A minibinder against a Prolixibacter stress responsive alpha/beta barrel protein

A phenylalanine on a loop marked the binding site on the target, a stress responsive alpha/beta barrel protein from Prolixibacter. Beside it lay strands bearing both hydrophobic and polar side chains.

Target sequence: MINHTVLFKMKDFDSSSAKKEAIEKLTAALLNLKNEISELKHIEVNQHYTLDAPSFDICLVTHFENIDDLDVYRVHPEHLKVIDLVKELTTERAAVDFNF

Starting binder, 89 residues: HGMRRLRLLQAFRYERDDYIQLAALLEDEDGTKIAAAAIFPPSGEPSFSVRIIDDDEDSDFVTLEVTVRADGREFTPTVRSRRDDDAAV

This is the structural model for those sequences.
């Protein structure tokens, strides 16, 4: 199986409350991909690590049967919508892929 | 040329009944953010370390050696880290 793990740093927001709302919005959009993309076999989102720290905020973990299914996910219309939201809400991303 | 230095900035830990996943955010000497991760069986005090073993300048990927230490054993999977933008989500 393929593990696709992505770390995100949120943009600066006017308050801790605004940042929390943005994290919740992005988390819900990510988790909904499981309902829309059959190649996405497992999804986890870790949130609220530290709201006020200058660090990465969210860790996304996804599982796919193979690299071809990961490629289908990457170009899937529903995933592309979530990419637009990611670009709106986050400043930095880092990803790692590995077989398990 | 030897091993590039990596500084650990942050780690994320996921525990399930059958496994633990650690994900790490690292920074190289140029300030580039690099992600690494590994899955291993549940253990008391797992730790991991990361080395860059291939950095193809023509690729969006960096090849990493991830060493996980748990319960007196070592596991050394090789993983690929993607640089920003094209790997988002």

All structures and effects on binding were computed, and none was measured. Each mutant was built from and compared with the current lead, initially the starting binder. Swaps always refer to binder residues.

1. The mutant p.Gln10Ser + p.Arg82Gln + p.Asp84Trp + p.Ala88Asn altered strands 1 and 7 and the tail. Gln10 had lain against target Tyr49, Ser55 and Phe56, hydrogen-bonding to the Phe56 backbone. Predicted affinity decreased. Ser10 only grazed that loop, a loss that may have outweighed new contacts from Trp84 to target Glu92–Ala94 and from Asn88 to target Arg74.

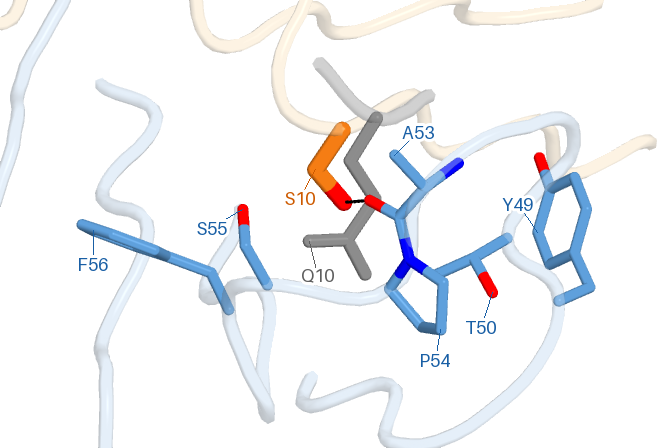
The p.Gln10Ser swap near target Tyr49, Ser55 and Phe56, with the old side chain gray, the new one orange and target residues blue. Each close-up shows one of several predicted models, with close polar atoms joined by dashes; the text counts only contacts that most of the models share.

2. In p.Gln10Phe + p.Gln21Lys + p.Ala23Phe + p.Ala36Leu, Gln10 was replaced along with Gln21, which hydrogen-bonded to target Asn3 and Thr5, and two lightly engaged alanines. The mutant was predicted to bind much more weakly. No reliable complex emerged; lost hydrogen bonds and added bulk were both plausible causes.

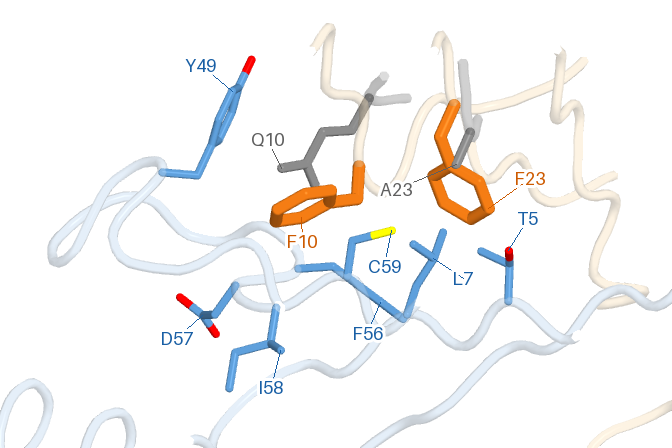
The p.Gln10Phe and p.Ala23Phe swaps, overlaid on the earlier pose, near target Leu7, Phe56 and Cys59.

3. The pair p.Gln10Tyr + p.Ala37Phe changed the same glutamine and a strand 3 alanine resting on target Phe98. Predicted affinity fell sharply. The binder could not be placed with confidence, perhaps because one or both rings lacked room.

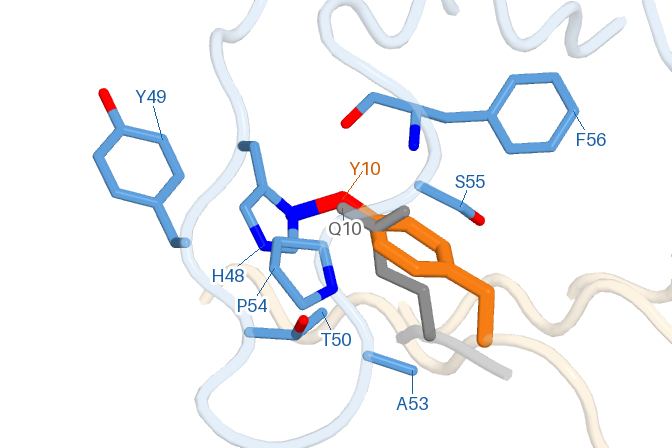
The p.Gln10Tyr swap near target Tyr49, Ser55 and Phe56.

4. The swap p.Val79Ala shortened a strand 7 side chain that touched target Val96 and Phe98. It was predicted to strengthen binding and was carried forward. Ala79 made little contact, but removing the branched side chain may have eased the pairing of strand 7 with the target's backbone.

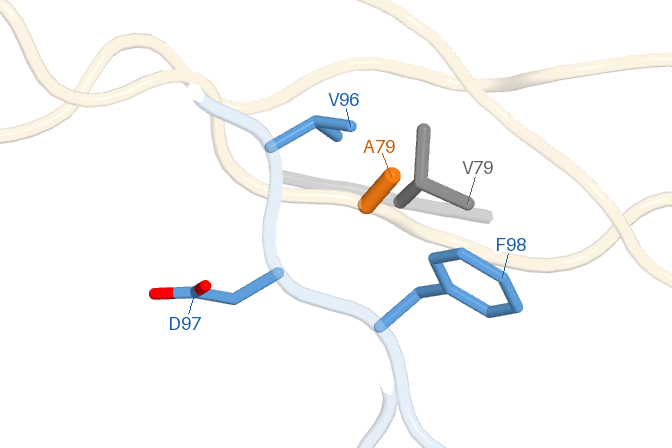
The p.Val79Ala swap beside target Val96, Asp97 and Phe98.

5. With p.Arg80His, a strand 7 residue joined backbone to backbone with target Asp97 was exchanged. Predicted affinity increased, making this the current lead. His80 kept the same hydrogen bond, so the contacts did not explain the gain.

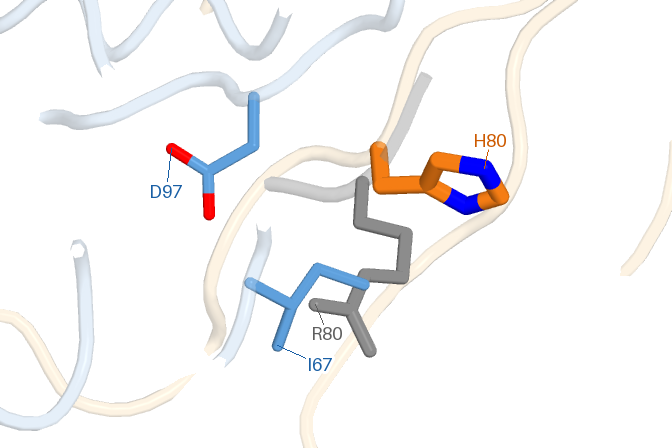
The p.Arg80His swap near target Ile67 and Asp97.

6. The swap p.Ala37Gly removed the methyl group that met target Phe98. This mutant was predicted to bind more weakly. Gly37 scarcely reached the ring, and glycine's flexibility may also have loosened the strand.

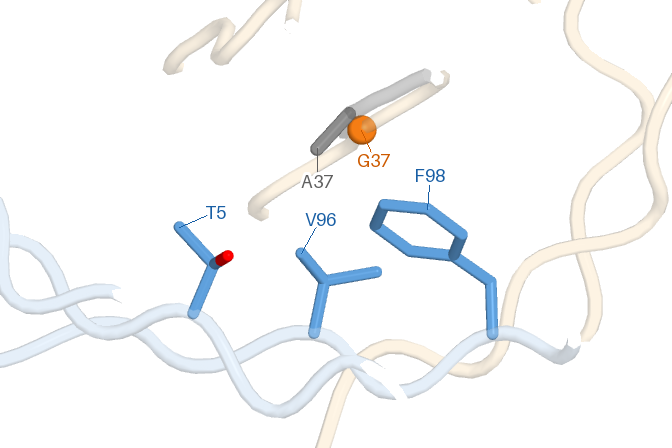
The p.Ala37Gly swap near target Thr5, Val96 and Phe98.

7. In the tail, p.Asp86Val replaced an aspartate that brushed target Ile83 and Lys87. Predicted affinity decreased greatly. The valine lay against that lysine but could not complement its charge, suggesting that an electrostatic attraction had been lost.

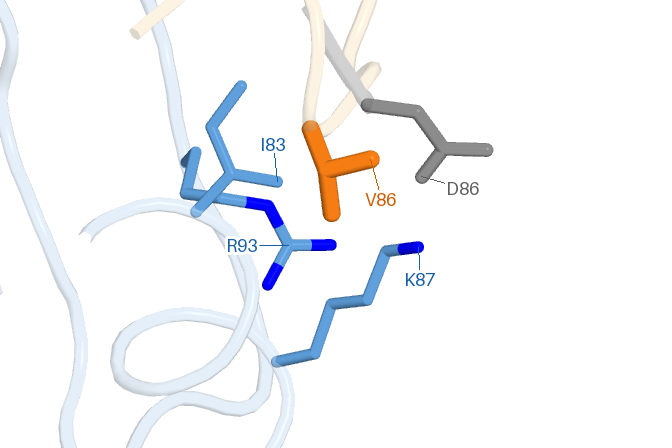
The p.Asp86Val swap near target Ile83, Lys87 and Arg93.

8. The mutant p.Gln10Ser + p.Leu25Trp + p.Ala87Gln + p.Ala88Trp changed Gln10, two tail alanines and a strand 2 leucine seated on target Leu7 and Phe56. It was predicted to bind far more weakly. Trp25 extended to target Glu92 and Arg93, and both new tail residues reached target Arg74. Ser10 again lacked the hydrogen bond to target Phe56, one possible cause among several.

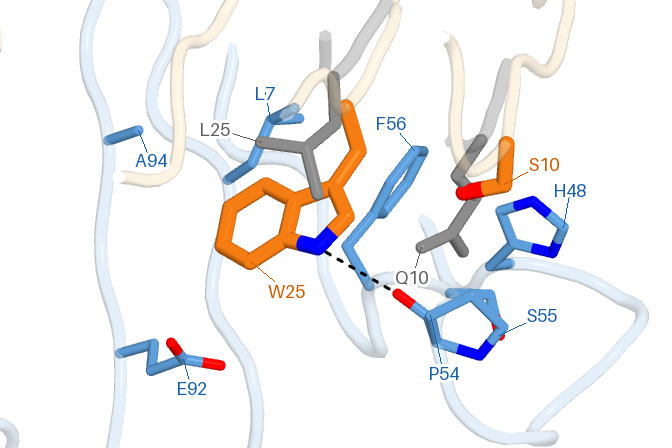
The p.Leu25Trp and p.Gln10Ser swaps near target Leu7, Ser55, Phe56 and Glu92.

9. The swap p.Ala11Leu enlarged a strand 1 residue with no persistent target contact. Predicted affinity was essentially unchanged, and the swap was not kept. Leu11 also found no partner, probably because it faced away from the interface.

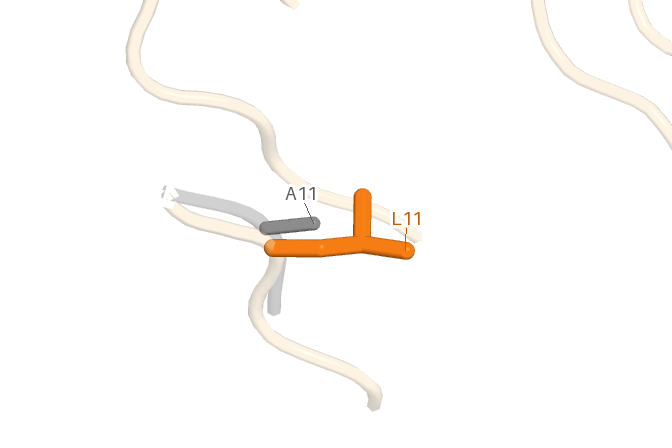
The p.Ala11Leu swap, with no target residue close enough to show.

10. On strand 3, p.Ala35Val replaced an alanine nestled against target Ala94, Ala95 and Val96. It was predicted to weaken binding severely. Val35 kept those neighbours and added target Leu7, so contact loss was no explanation; its branches may have crowded a close fit.

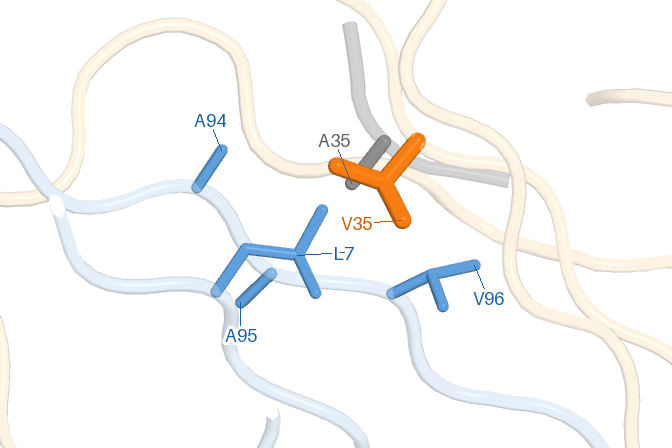
The p.Ala35Val swap beside target Leu7 and Ala94–Val96.

11. The mutant p.Ile39Tyr + p.Phe61Trp + p.Ala79Thr + p.Arg82Lys altered residues along the target's last strand, including Ile39, which leaned on target Phe98 and Phe100. Predicted affinity dropped steeply. Tyr39 gained hydrogen bonds to target Asn3 and His63, while binder Gln21 lost its bond to that asparagine. This competition, or renewed branching at binder position 79, may have contributed.

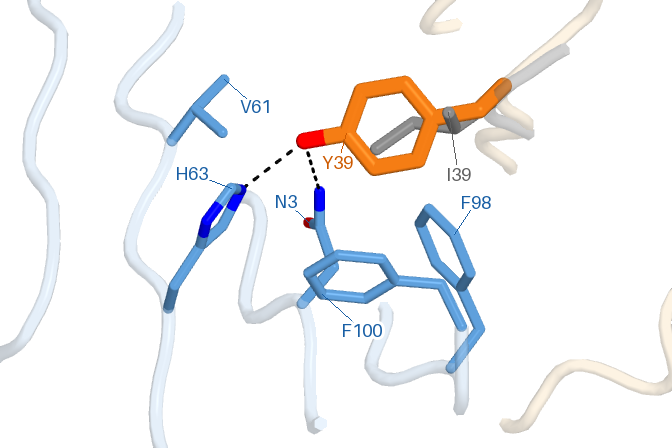
The p.Ile39Tyr swap near target Asn3, His63, Phe98 and Phe100.

12. The pair p.Arg16Leu + p.Ala88Pro changed a lightly engaged tail alanine and a strand 1 arginine, which formed a salt bridge with target Glu44 and a hydrogen bond with target Asn46. Weaker binding was predicted. Leu16 touched the glutamate but could make neither bond, a likely cost, although proline may also have constrained the tail.

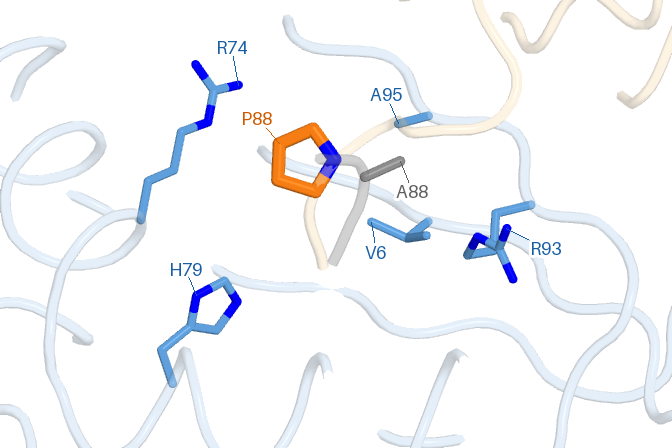
The p.Ala88Pro swap near target Val6, Arg74 and Ala95.

13. The mutant p.Ala11Glu + p.Phe12Trp + p.Ser81Ala + p.Arg82Tyr spanned strands 1 and 7. Phe12 had touched target Leu7 and His48, Ser81 had bonded to the target Ala95 backbone, and Arg82 had sat near the similarly charged target Arg74. It was predicted to bind more tightly, and all four swaps were kept. Trp12 also reached target Phe56, and Tyr82 hydrogen-bonded to target Arg74 and Asp97, though Ala81 lost the serine's bond. Broader packing and relief of repulsion may have helped, but no swap was isolated.

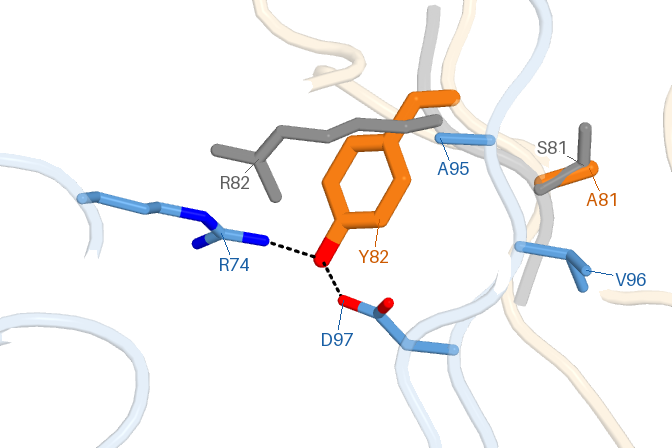
The p.Arg82Tyr and p.Ser81Ala swaps near target Arg74, Ala95 and Asp97.

14. At the tail's tip, p.Val89His replaced a valine lodged among target Phe8, His79, Ile83 and Val86. Predicted affinity stayed about level, and valine was retained. His89 packed less extensively, but its backbone bonded to target Tyr73 in place of His79, suggesting that the tail could adjust.

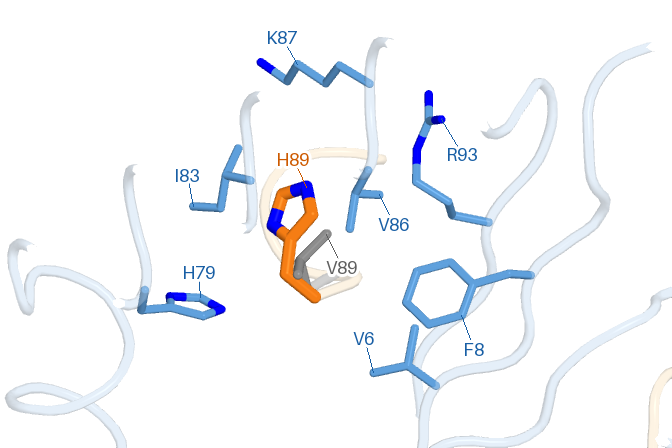
The p.Val89His swap near target Phe8, His79, Ile83 and Val86.

15. The pair p.Ile39Met + p.Tyr82Arg exchanged the isoleucine on target Phe98 and Phe100 and the tyrosine bonded to target Arg74 and Asp97. The mutant was predicted to bind about as tightly, leaving the current lead in place. Met39 additionally touched target Asn3, while Arg82 restored the like-charge pairing. Either methionine compensated, or Tyr82 mattered less than its contacts implied.

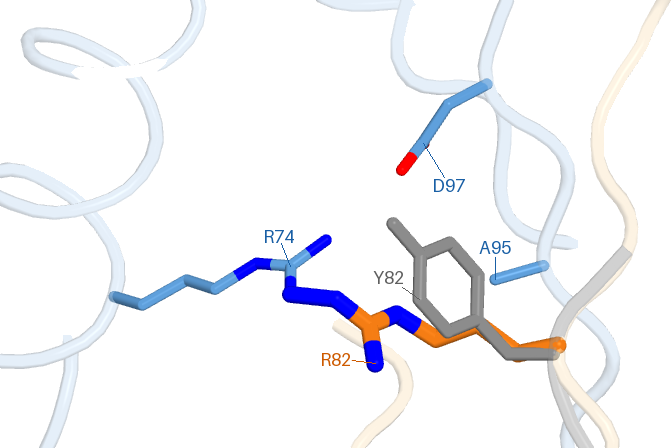
The p.Tyr82Arg swap near target Arg74, Ala95 and Asp97.

16. In p.Ala23Val + p.Phe48Ile, the strand 2 alanine had only skimmed target Leu7 and Cys59, and the strand 4 phenylalanine had no lasting target contact. Predicted affinity increased, and both swaps joined the current lead. Val23 settled against target Thr5, Leu7 and Cys59, plausibly filling a gap. Ile48 stayed off the interface, though an indirect effect remained possible.

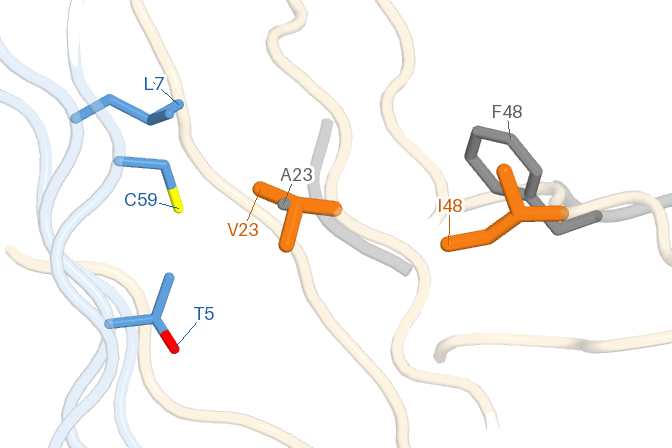
The p.Ala23Val and p.Phe48Ile swaps, with target Thr5, Leu7 and Cys59.

17. The mutant p.Val23Pro + p.Ala35Gln + p.Ala37Ser + p.Ala88Leu replaced that valine and three alanines lying along target Ala94–Phe98. It was predicted to bind much more weakly. No dependable arrangement was found; proline may have disrupted strand 2, or glutamine may have overfilled the space at binder position 35.

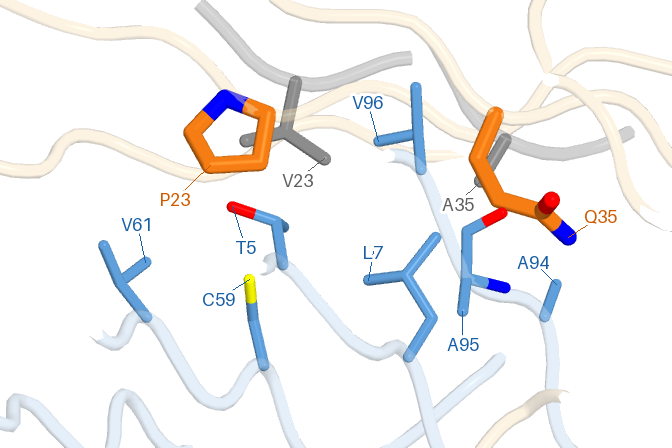
The p.Ala35Gln and p.Val23Pro swaps, overlaid on the earlier pose, near target Leu7, Cys59 and Ala94–Val96.

The best design was mutant 16, predicted to bind far more tightly than the start. It carried p.Ala11Glu + p.Phe12Trp + p.Ala23Val + p.Phe48Ile + p.Val79Ala + p.Arg80His + p.Ser81Ala + p.Arg82Tyr.

Final sequence: HGMRRLRLLQEWRYERDDYIQLVALLEDEDGTKIAAAAIFPPSGEPSISVRIIDDDEDSDFVTLEVTVRADGREFTPTAHAYRDDDAAV

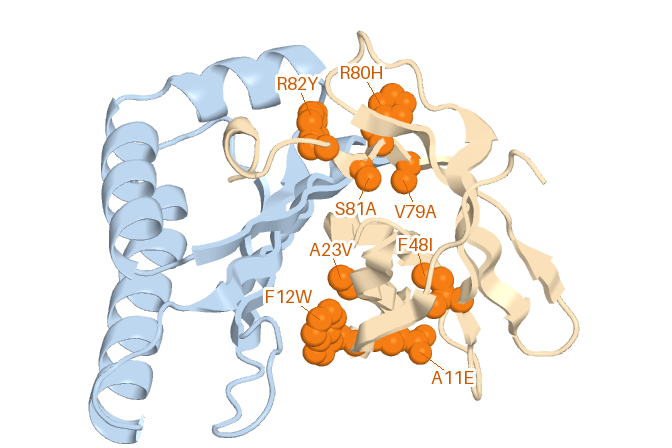
The final complex, with the target pale blue, the binder pale orange and side chains that differ from the start as orange spheres.

The predictions favored closely sized hydrophobic side chains at the centre: binder Trp12, Val23 and Leu25 around target Leu7, and alanines at binder positions 35, 37 and 79 along the target's last strand. Binder His80 and Tyr82 paired with that strand through their backbones, while Ile39 covered target Phe98 and Phe100.

Around this core they favored polar partners: binder Gln10 for the target Phe56 backbone, Gln21 for target Asn3 and Thr5, Arg16 for target Glu44, and Asp86 near target Lys87, although only the aspartate was tested alone. The clearest changes to avoid in the binder were valine at 35, 79 or 86 and glycine at 37. Extra contact alone was a poor guide to predicted affinity.